Our target is an Immunity protein 45 domain-containing protein from Pseudomonadota, with this sequence: MKWSKLIDFDEQYLQRGYLLKFKAHYPFEEEVIMMLAEAPDKDGFALITISGYKAGINCYQKLPVSEITKDWLIFNWKKWVWPESELDDVFVRSQLNYDEI

We start from a minibinder of 78 residues: SSKAEAKALIAEAENEYKKLRKKLKDDPPKDEKEREAIFAMIEKIRGLLAKAKKLGGDKDDIQAIANKVNLIFAHIEN

Predicted starting complex, target first:
Amino acid sequence: MKWSKLIDFDEQYLQRGYLLKFKAHYPFEEEVIMMLAEAPDKDGFALITISGYKAGINCYQKLPVSEITKDWLIFNWKKWVWPESELDDVFVRSQLNYDEI
Amino acid sequence: SSKAEAKALIAEAENEYKKLRKKLKDDPPKDEKEREAIFAMIEKIRGLLAKAKKLGGDKDDIQAIANKVNLIFAHIEN
């Protein structure tokens, strides 16, 4: 399983199932992984926590765009995802595949 | 104007959210009374955002704060 720094990611677009990893604090665990998912209203994308004891809680963070570019996400990370992140400490990868379970 | 008033409410909500985040980081709640204080802060932010929405505030600005507050609430409750 290979993580890239978001700022070094070599793809222009992120897709459903892509994962984002970043450091956090109470009430979150020290490290959080979120998955980029289809928004529940089927209009664009949302983030959902998939790591740790809180995995799968029913809290979708709807994003305001119909497609997610790396540059949009870098520029909007603090407003829309996590204001306390150091952007060089945010990691991204493609979808998990079956052989990684 | 109502949009200027909404903008001020969104700014106040952002400030309250920053205070909430700092408090959770620096002084996590240790008992139910302290948890109730956290929930009161969350309800204050939600109230400011609801007022801003009624006054035609920027939908994305409101949603961005709501997302982050709702995420905190969900993680505390679960």

The site is built largely from the target's loops. One stretch offers H25, Y26, P27 and F28, and another runs from K54 through C59 and Q61 to P64. A helix carries K79 and W80 and leads into a loop with W82, P83 and E84. The starting binder brings its first helix and the following loop up to H25, Y26, P83 and E84, while its third helix reaches across from W80 to K54.

Every structure and outcome I describe is a computed estimate that would still need experimental confirmation.

In round one, R21G+D60R+A64K is predicted to underperform the starting design, our initial running best. In the binder's first helix, R21 lies against the target's P83 and forms a salt bridge with E84, whereas glycine hardly reaches the target. In the third helix, R60 adds a hydrogen bond to the backbone of target P64, and K64 keeps alanine's neighbours, but the salt bridge from binder D61 to target K79 disappears. The losses seem to outweigh the gains, though I can't single out one mutation.

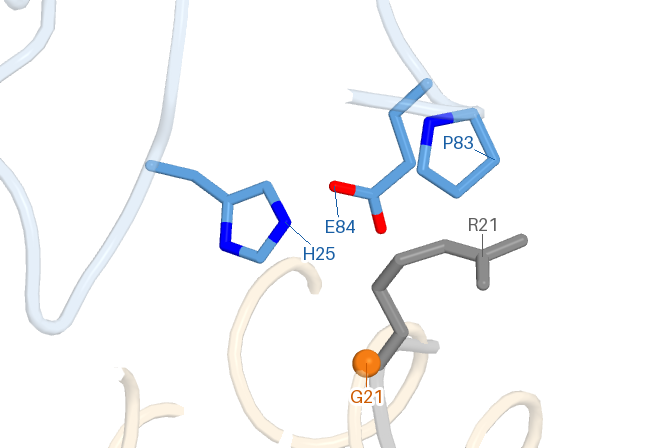
R21G beside target H25, P83 and E84, with the old side chain in gray, the new one in orange and target residues in blue. The close-ups each come from a single predicted structure, whose polar contacts are dashed; the description keeps to bonds found in a majority of the models.

Round two examines Y17L+L71E, and predicted binding is enhanced. The contacts don't really explain why. The binder's Y17 rests on target P83, while L17 makes no lasting contact. In the third helix, E71 keeps leucine's contacts with target F28 and Q61 but gives up M34 and C59. Elsewhere, binder I76 picks up target Y26. Either mutation could be responsible, and both go into the running best.

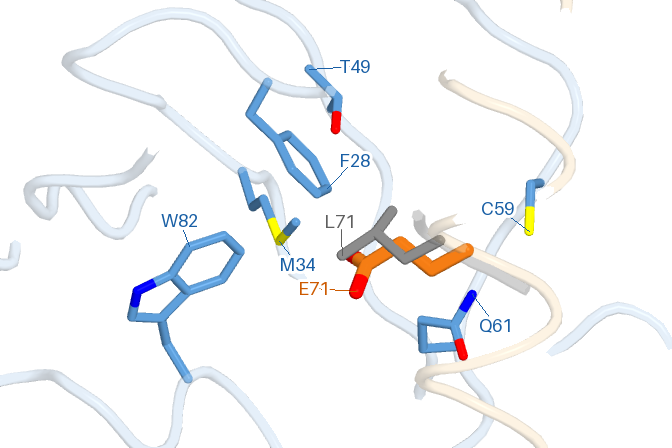
L71E among target F28, M34, C59 and Q61.

In round three, L24D+A64E greatly weakens the predicted association, and we leave it behind. The binder's L24 normally sits against target Y26, and A64 against K79 and W80. The variant has no reliable placement on the target, so I have no new contacts to describe. Plausibly, a carboxylate is costly to bury beside one or both of those aromatic rings.

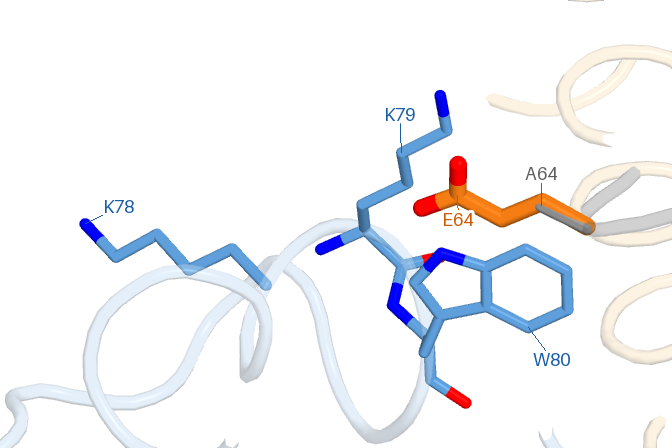
A64E, laid onto the earlier design's pose, near target K78, K79 and W80.

For round four's N78H variant, the computed affinity holds about steady. This is the binder's terminal residue, and asparagine and histidine both lean on target I57. The ring finds no additional partner, and we keep N78.

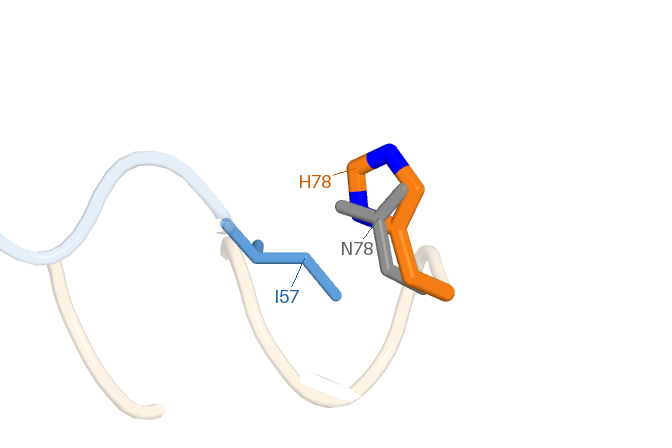
N78H next to target I57.

Round five is I76Y, which I'd call a loser for predicted binding. Near the end of the binder's third helix, isoleucine nestles against target Y26 and P27. Tyrosine keeps P27 and hydrogen-bonds to Y26, but its neighbours change partners: binder H75 loses target F28 and I57, and N78 also loses I57. Despite some gains elsewhere, the larger ring may unsettle this end of the helix. I76 stays.

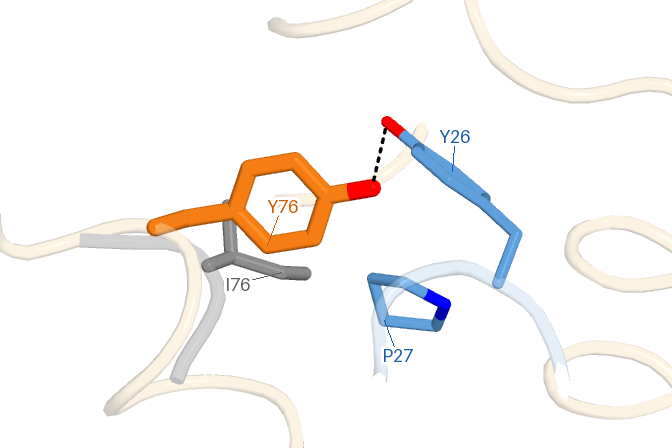
I76Y with target Y26 and P27.

In round six, R21L is predicted to outperform the running best. Arginine here touches target W82 and P83 and pairs its charge with E84. Leucine gives up that salt bridge and fits against H25, W82, P83 and E84, while binder K68 shifts toward target V81 and W82. Because this mutation comes alone, it earns the credit, and we carry it forward. I infer that this patch of rings rewards a nonpolar side chain more than a charge pair.

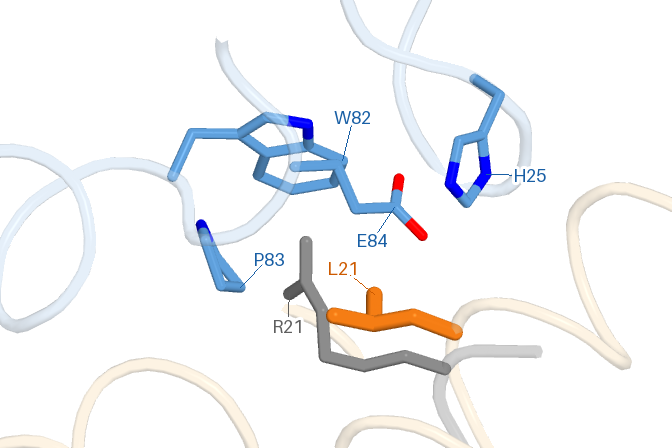
R21L facing target H25, W82, P83 and E84.

Round seven examines L21S+A64Y, and modelled binding is sharply diminished. Serine replaces leucine's packing with hydrogen bonds to target H25 and E84. Y64 bonds to the backbone of target K79, but binder Q63 loses target W80, and N67 stops resting on Q61. Lost nonpolar surface at 21 and crowding at 64 could both contribute. We keep neither mutation.

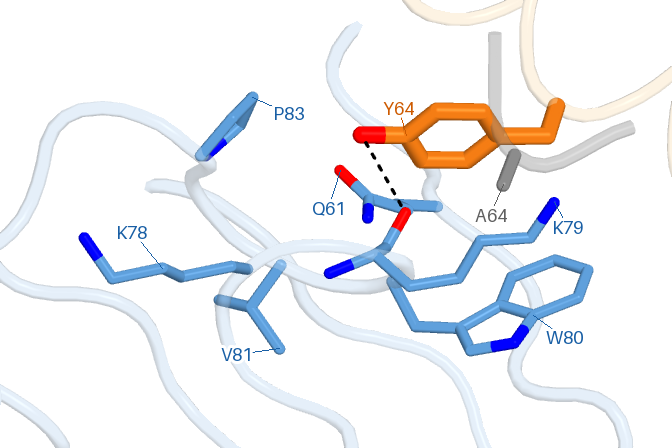
A64Y near target Q61, K79, W80 and V81.

In round eight, K25R leaves the predicted association essentially unaltered. Both side chains reach from the binder's first helix to target H25, and arginine adds a salt bridge with E84. That looks attractive, but surface charge pairs often gain little over their interactions with water. The running best is unchanged.

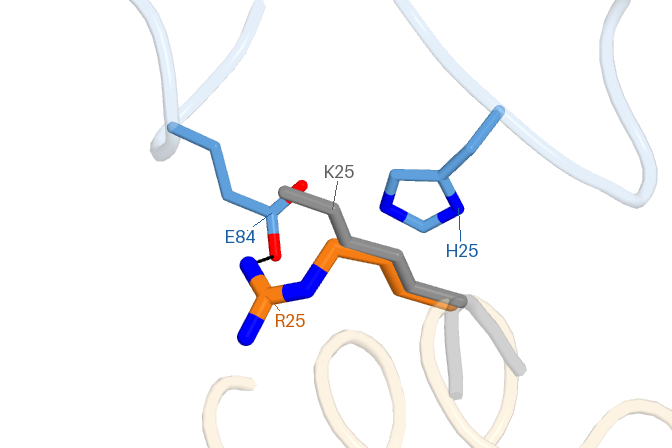
K25R alongside target H25 and E84.

For round nine's P28I+N70E, the expected affinity stays about level. In the binder's loop, isoleucine takes over proline's contact with target Y26. Position 70, in the third helix, has no persistent target partner as either asparagine or glutamate. The interface looks much the same, and neither mutation is adopted.

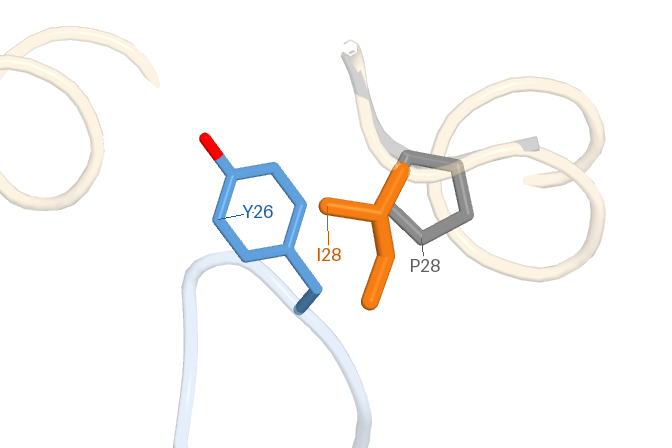
P28I beside target Y26.

Round ten brings L21H+P29I+A64F, and I'd call it a heavy loser for predicted binding. It alters the binder's contact with the target's W82 and P83 patch, its loop contact with Y26, and its close approach to K79 and W80. No dependable bound arrangement emerges, so the cause stays open, and we drop the set. Notice, though, that a larger residue at 64 again accompanies a loss.

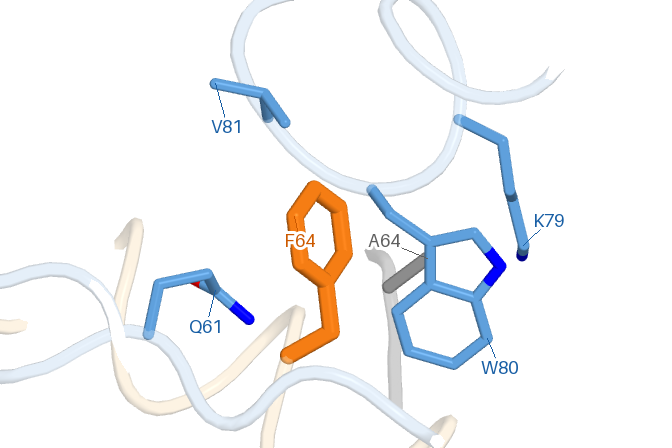
A64F with target Q61, K79, W80 and V81.

In round eleven, K18M+E71L+F73Y outperforms the running best in predicted binding and takes its place. Where the binder's K18 has no stable contact, methionine reaches target P83. Restoring leucine at 71 recovers target M34 alongside F28 and Q61, a sensible setting for a nonpolar side chain. Position 73 stays off the interface with either ring. The new packing at 18 and 71 is a reasonable explanation, but these mutations are never tested separately.

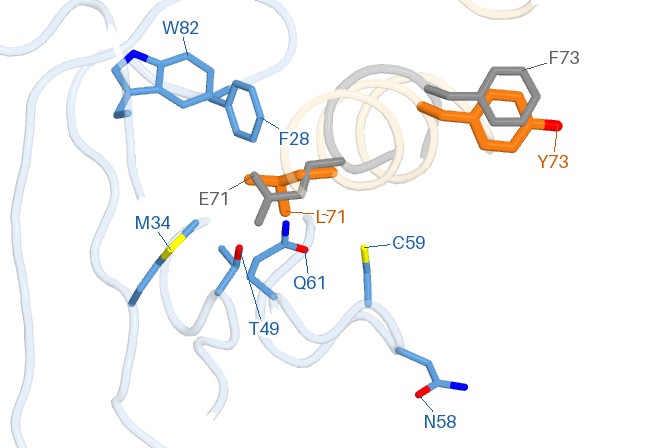
E71L and F73Y, with target F28, M34, C59 and Q61.

Round twelve examines D61S+N70L+H75T, all in the binder's third helix, and computed binding is greatly diminished. S61 reduces the salt bridge with target K79 to a hydrogen bond. T75 retains target P27, F28 and K54 but lacks histidine's reach to T49 and I57. Position 70 only grazes target C59 either way. I suspect 61 or 75, without being able to separate them, and the set is discarded.

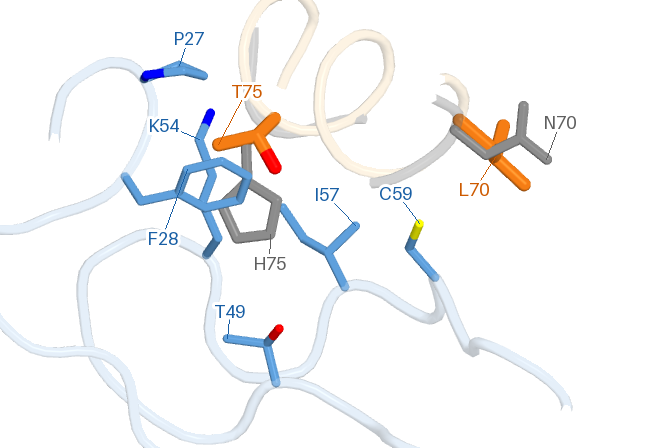
H75T and N70L, with target P27, F28, T49, K54, I57 and C59.

In round thirteen, L21N weakens the predicted association relative to the running best. Asparagine is close to leucine in size, but polar. Where leucine presses against target W82, P83 and E84, it merely brushes H25, P83 and E84, and binder M18 loses P83 too. Size alone apparently isn't enough here, so leucine stays.

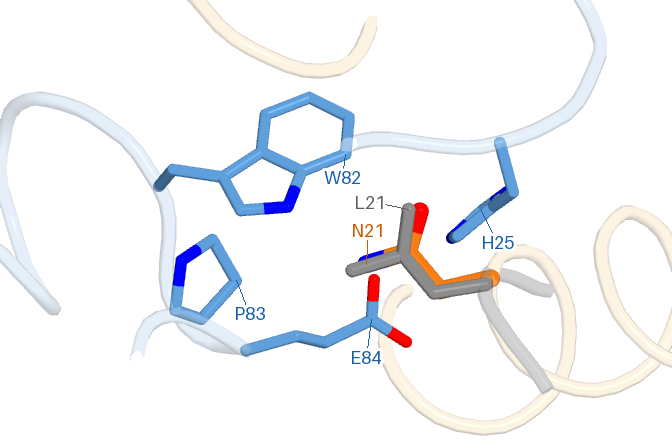
L21N near target H25, W82, P83 and E84.

For round fourteen's L21S variant, the modelled affinity declines. Now we see serine without the accompanying mutation at 64. It again hydrogen-bonds to target H25 and E84, while leucine's packing and the contact between binder M18 and target P83 vanish. Those hydrogen bonds seem a poor exchange for nonpolar contact, and we retain L21.

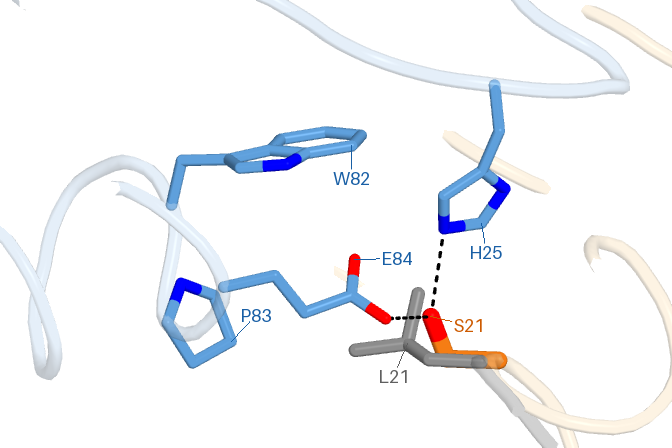
L21S opposite target H25, W82, P83 and E84.

Round fifteen is K25R+K68L, which I'd call a winner for predicted binding. R25 again forms its salt bridge with target E84. In the third helix, L68 gives up lysine's hydrogen bond to the backbone of target K79 and lies against W82 as well as P83, joining binder M18 and L21 on that patch. Since K25R alone makes little difference in round eight, I lean toward K68L as the cause, although the background has changed. Both join the running best.

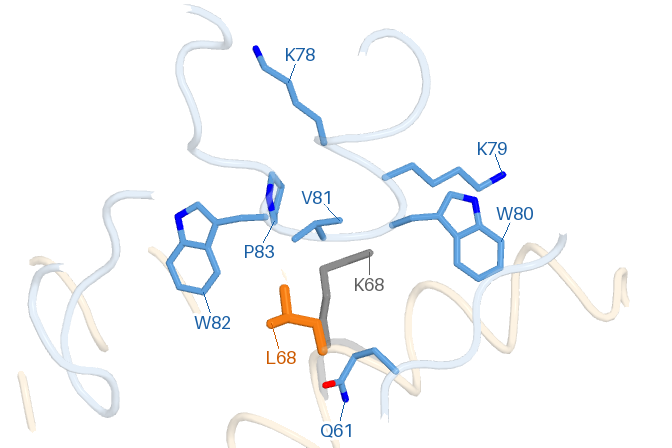
K68L among target K79, W80, V81, W82 and P83.

In round sixteen, L21Q+R25N+A74Q is predicted to underperform the running best. Q21 hydrogen-bonds to target E84 but leaves W82, and binder M18 once more loses target P83. N25 keeps target H25 without the salt bridge, and Q74 still touches target C59. This fits the other polar replacements at 21, though the accompanying mutations may share the blame. None goes forward.

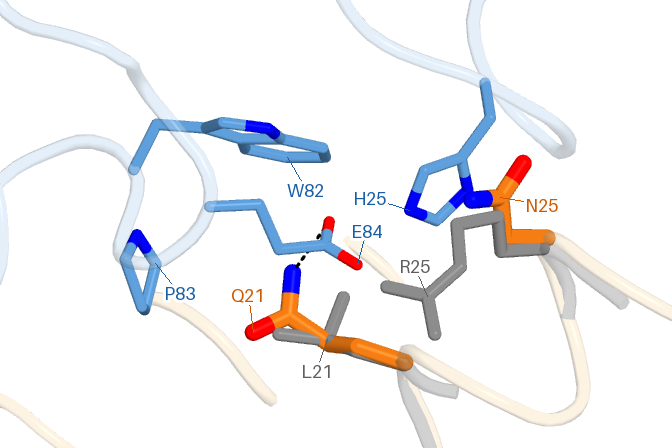
L21Q and R25N beside target H25, W82, P83 and E84.

Round seventeen examines L24M+N67L+I72L, and predicted binding is diminished. The binder's M24 adds target P27 and its L72 adds W82, both keeping their earlier partners. However, N67 hydrogen-bonds to the backbone of target K62, which a leucine side chain cannot do. L67 settles against K62 and W80, and both it and binder L71 lose target Q61. Extra nonpolar contact may not repay the loss of that polar anchor, and the running best stands.

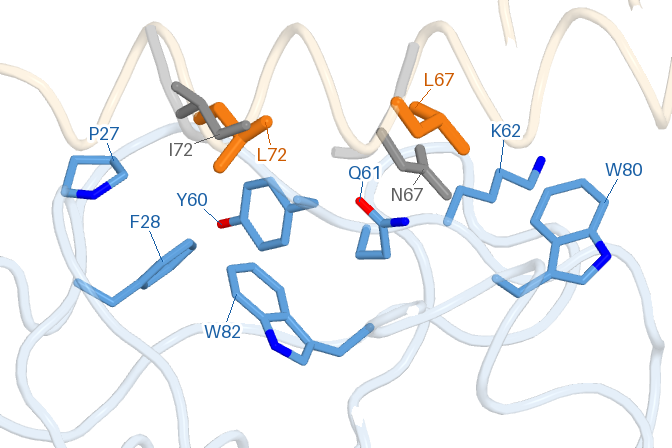
N67L and I72L, with target P27, F28, Q61, K62, W80 and W82.

In round eighteen, D60I+L71S+H75V weakens the computed association. The binder's I60 adds target P64 to its contact with W80, and V75 stays against P27, F28 and K54. S71 trades leucine's packing against target F28, C59 and Q61 for hydrogen bonds to N58 and Q61, and binder I72 also loses F28. Thinner coverage of that ring could explain the result, but no mutation is isolated, and none is kept.

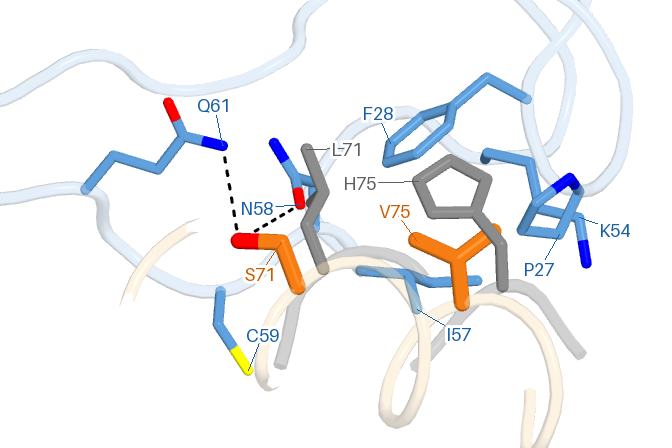
H75V and L71S near target P27, F28, K54, N58, C59 and Q61.

The overall best is therefore the design from round fifteen: SSKAEAKALIAEAENELMKLLKKLRDDPPKDEKEREAIFAMIEKIRGLLAKAKKLGGDKDDIQAIANLVNLIYAHIEN

It carries Y17L+K18M+R21L+K25R+K68L+F73Y, with position 71 back at its original leucine. It is predicted to bind far better than the starting design, and its interface is modelled with confidence.

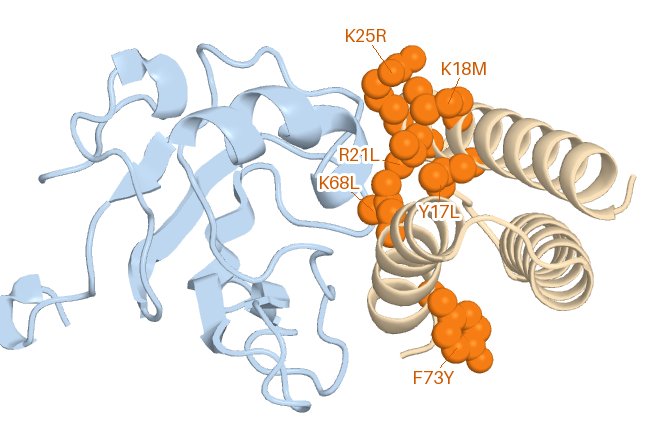
The whole final complex, with the target in pale blue, the binder in pale orange and side chains that differ from the start as orange spheres.

So what does this target want? The predictions favor nonpolar side chains over its W82 and P83, supplied here by binder M18, L21 and L68. Leucine at 21 has the firmest support, beating arginine, asparagine and serine in direct comparisons. The target's Y26, P27 and F28 are also covered mostly by nonpolar residues: binder L24, the loop prolines, L71, I72 and I76, together with the ring of H75. Leucine at 71 is less certain, since glutamate there also appears in an improved design.

The favored designs keep particular polar contacts as well: binder N67 to the backbone of target K62, and binder D61 to target K79. They also keep a small alanine at 64, against K79 and W80. Every larger residue tried there accompanies a predicted loss, although the evidence at 61, 64 and 67 comes entirely from combined mutations. Binder positions 25, 28, 70 and 78 look more tolerant.

The predictions argue against polar replacements at 21, tyrosine at 76 and, more tentatively, a negative charge at 24 or a smaller residue at 75. Above all, they favor preserving close packing on this target's rings over trading it for an extra hydrogen bond.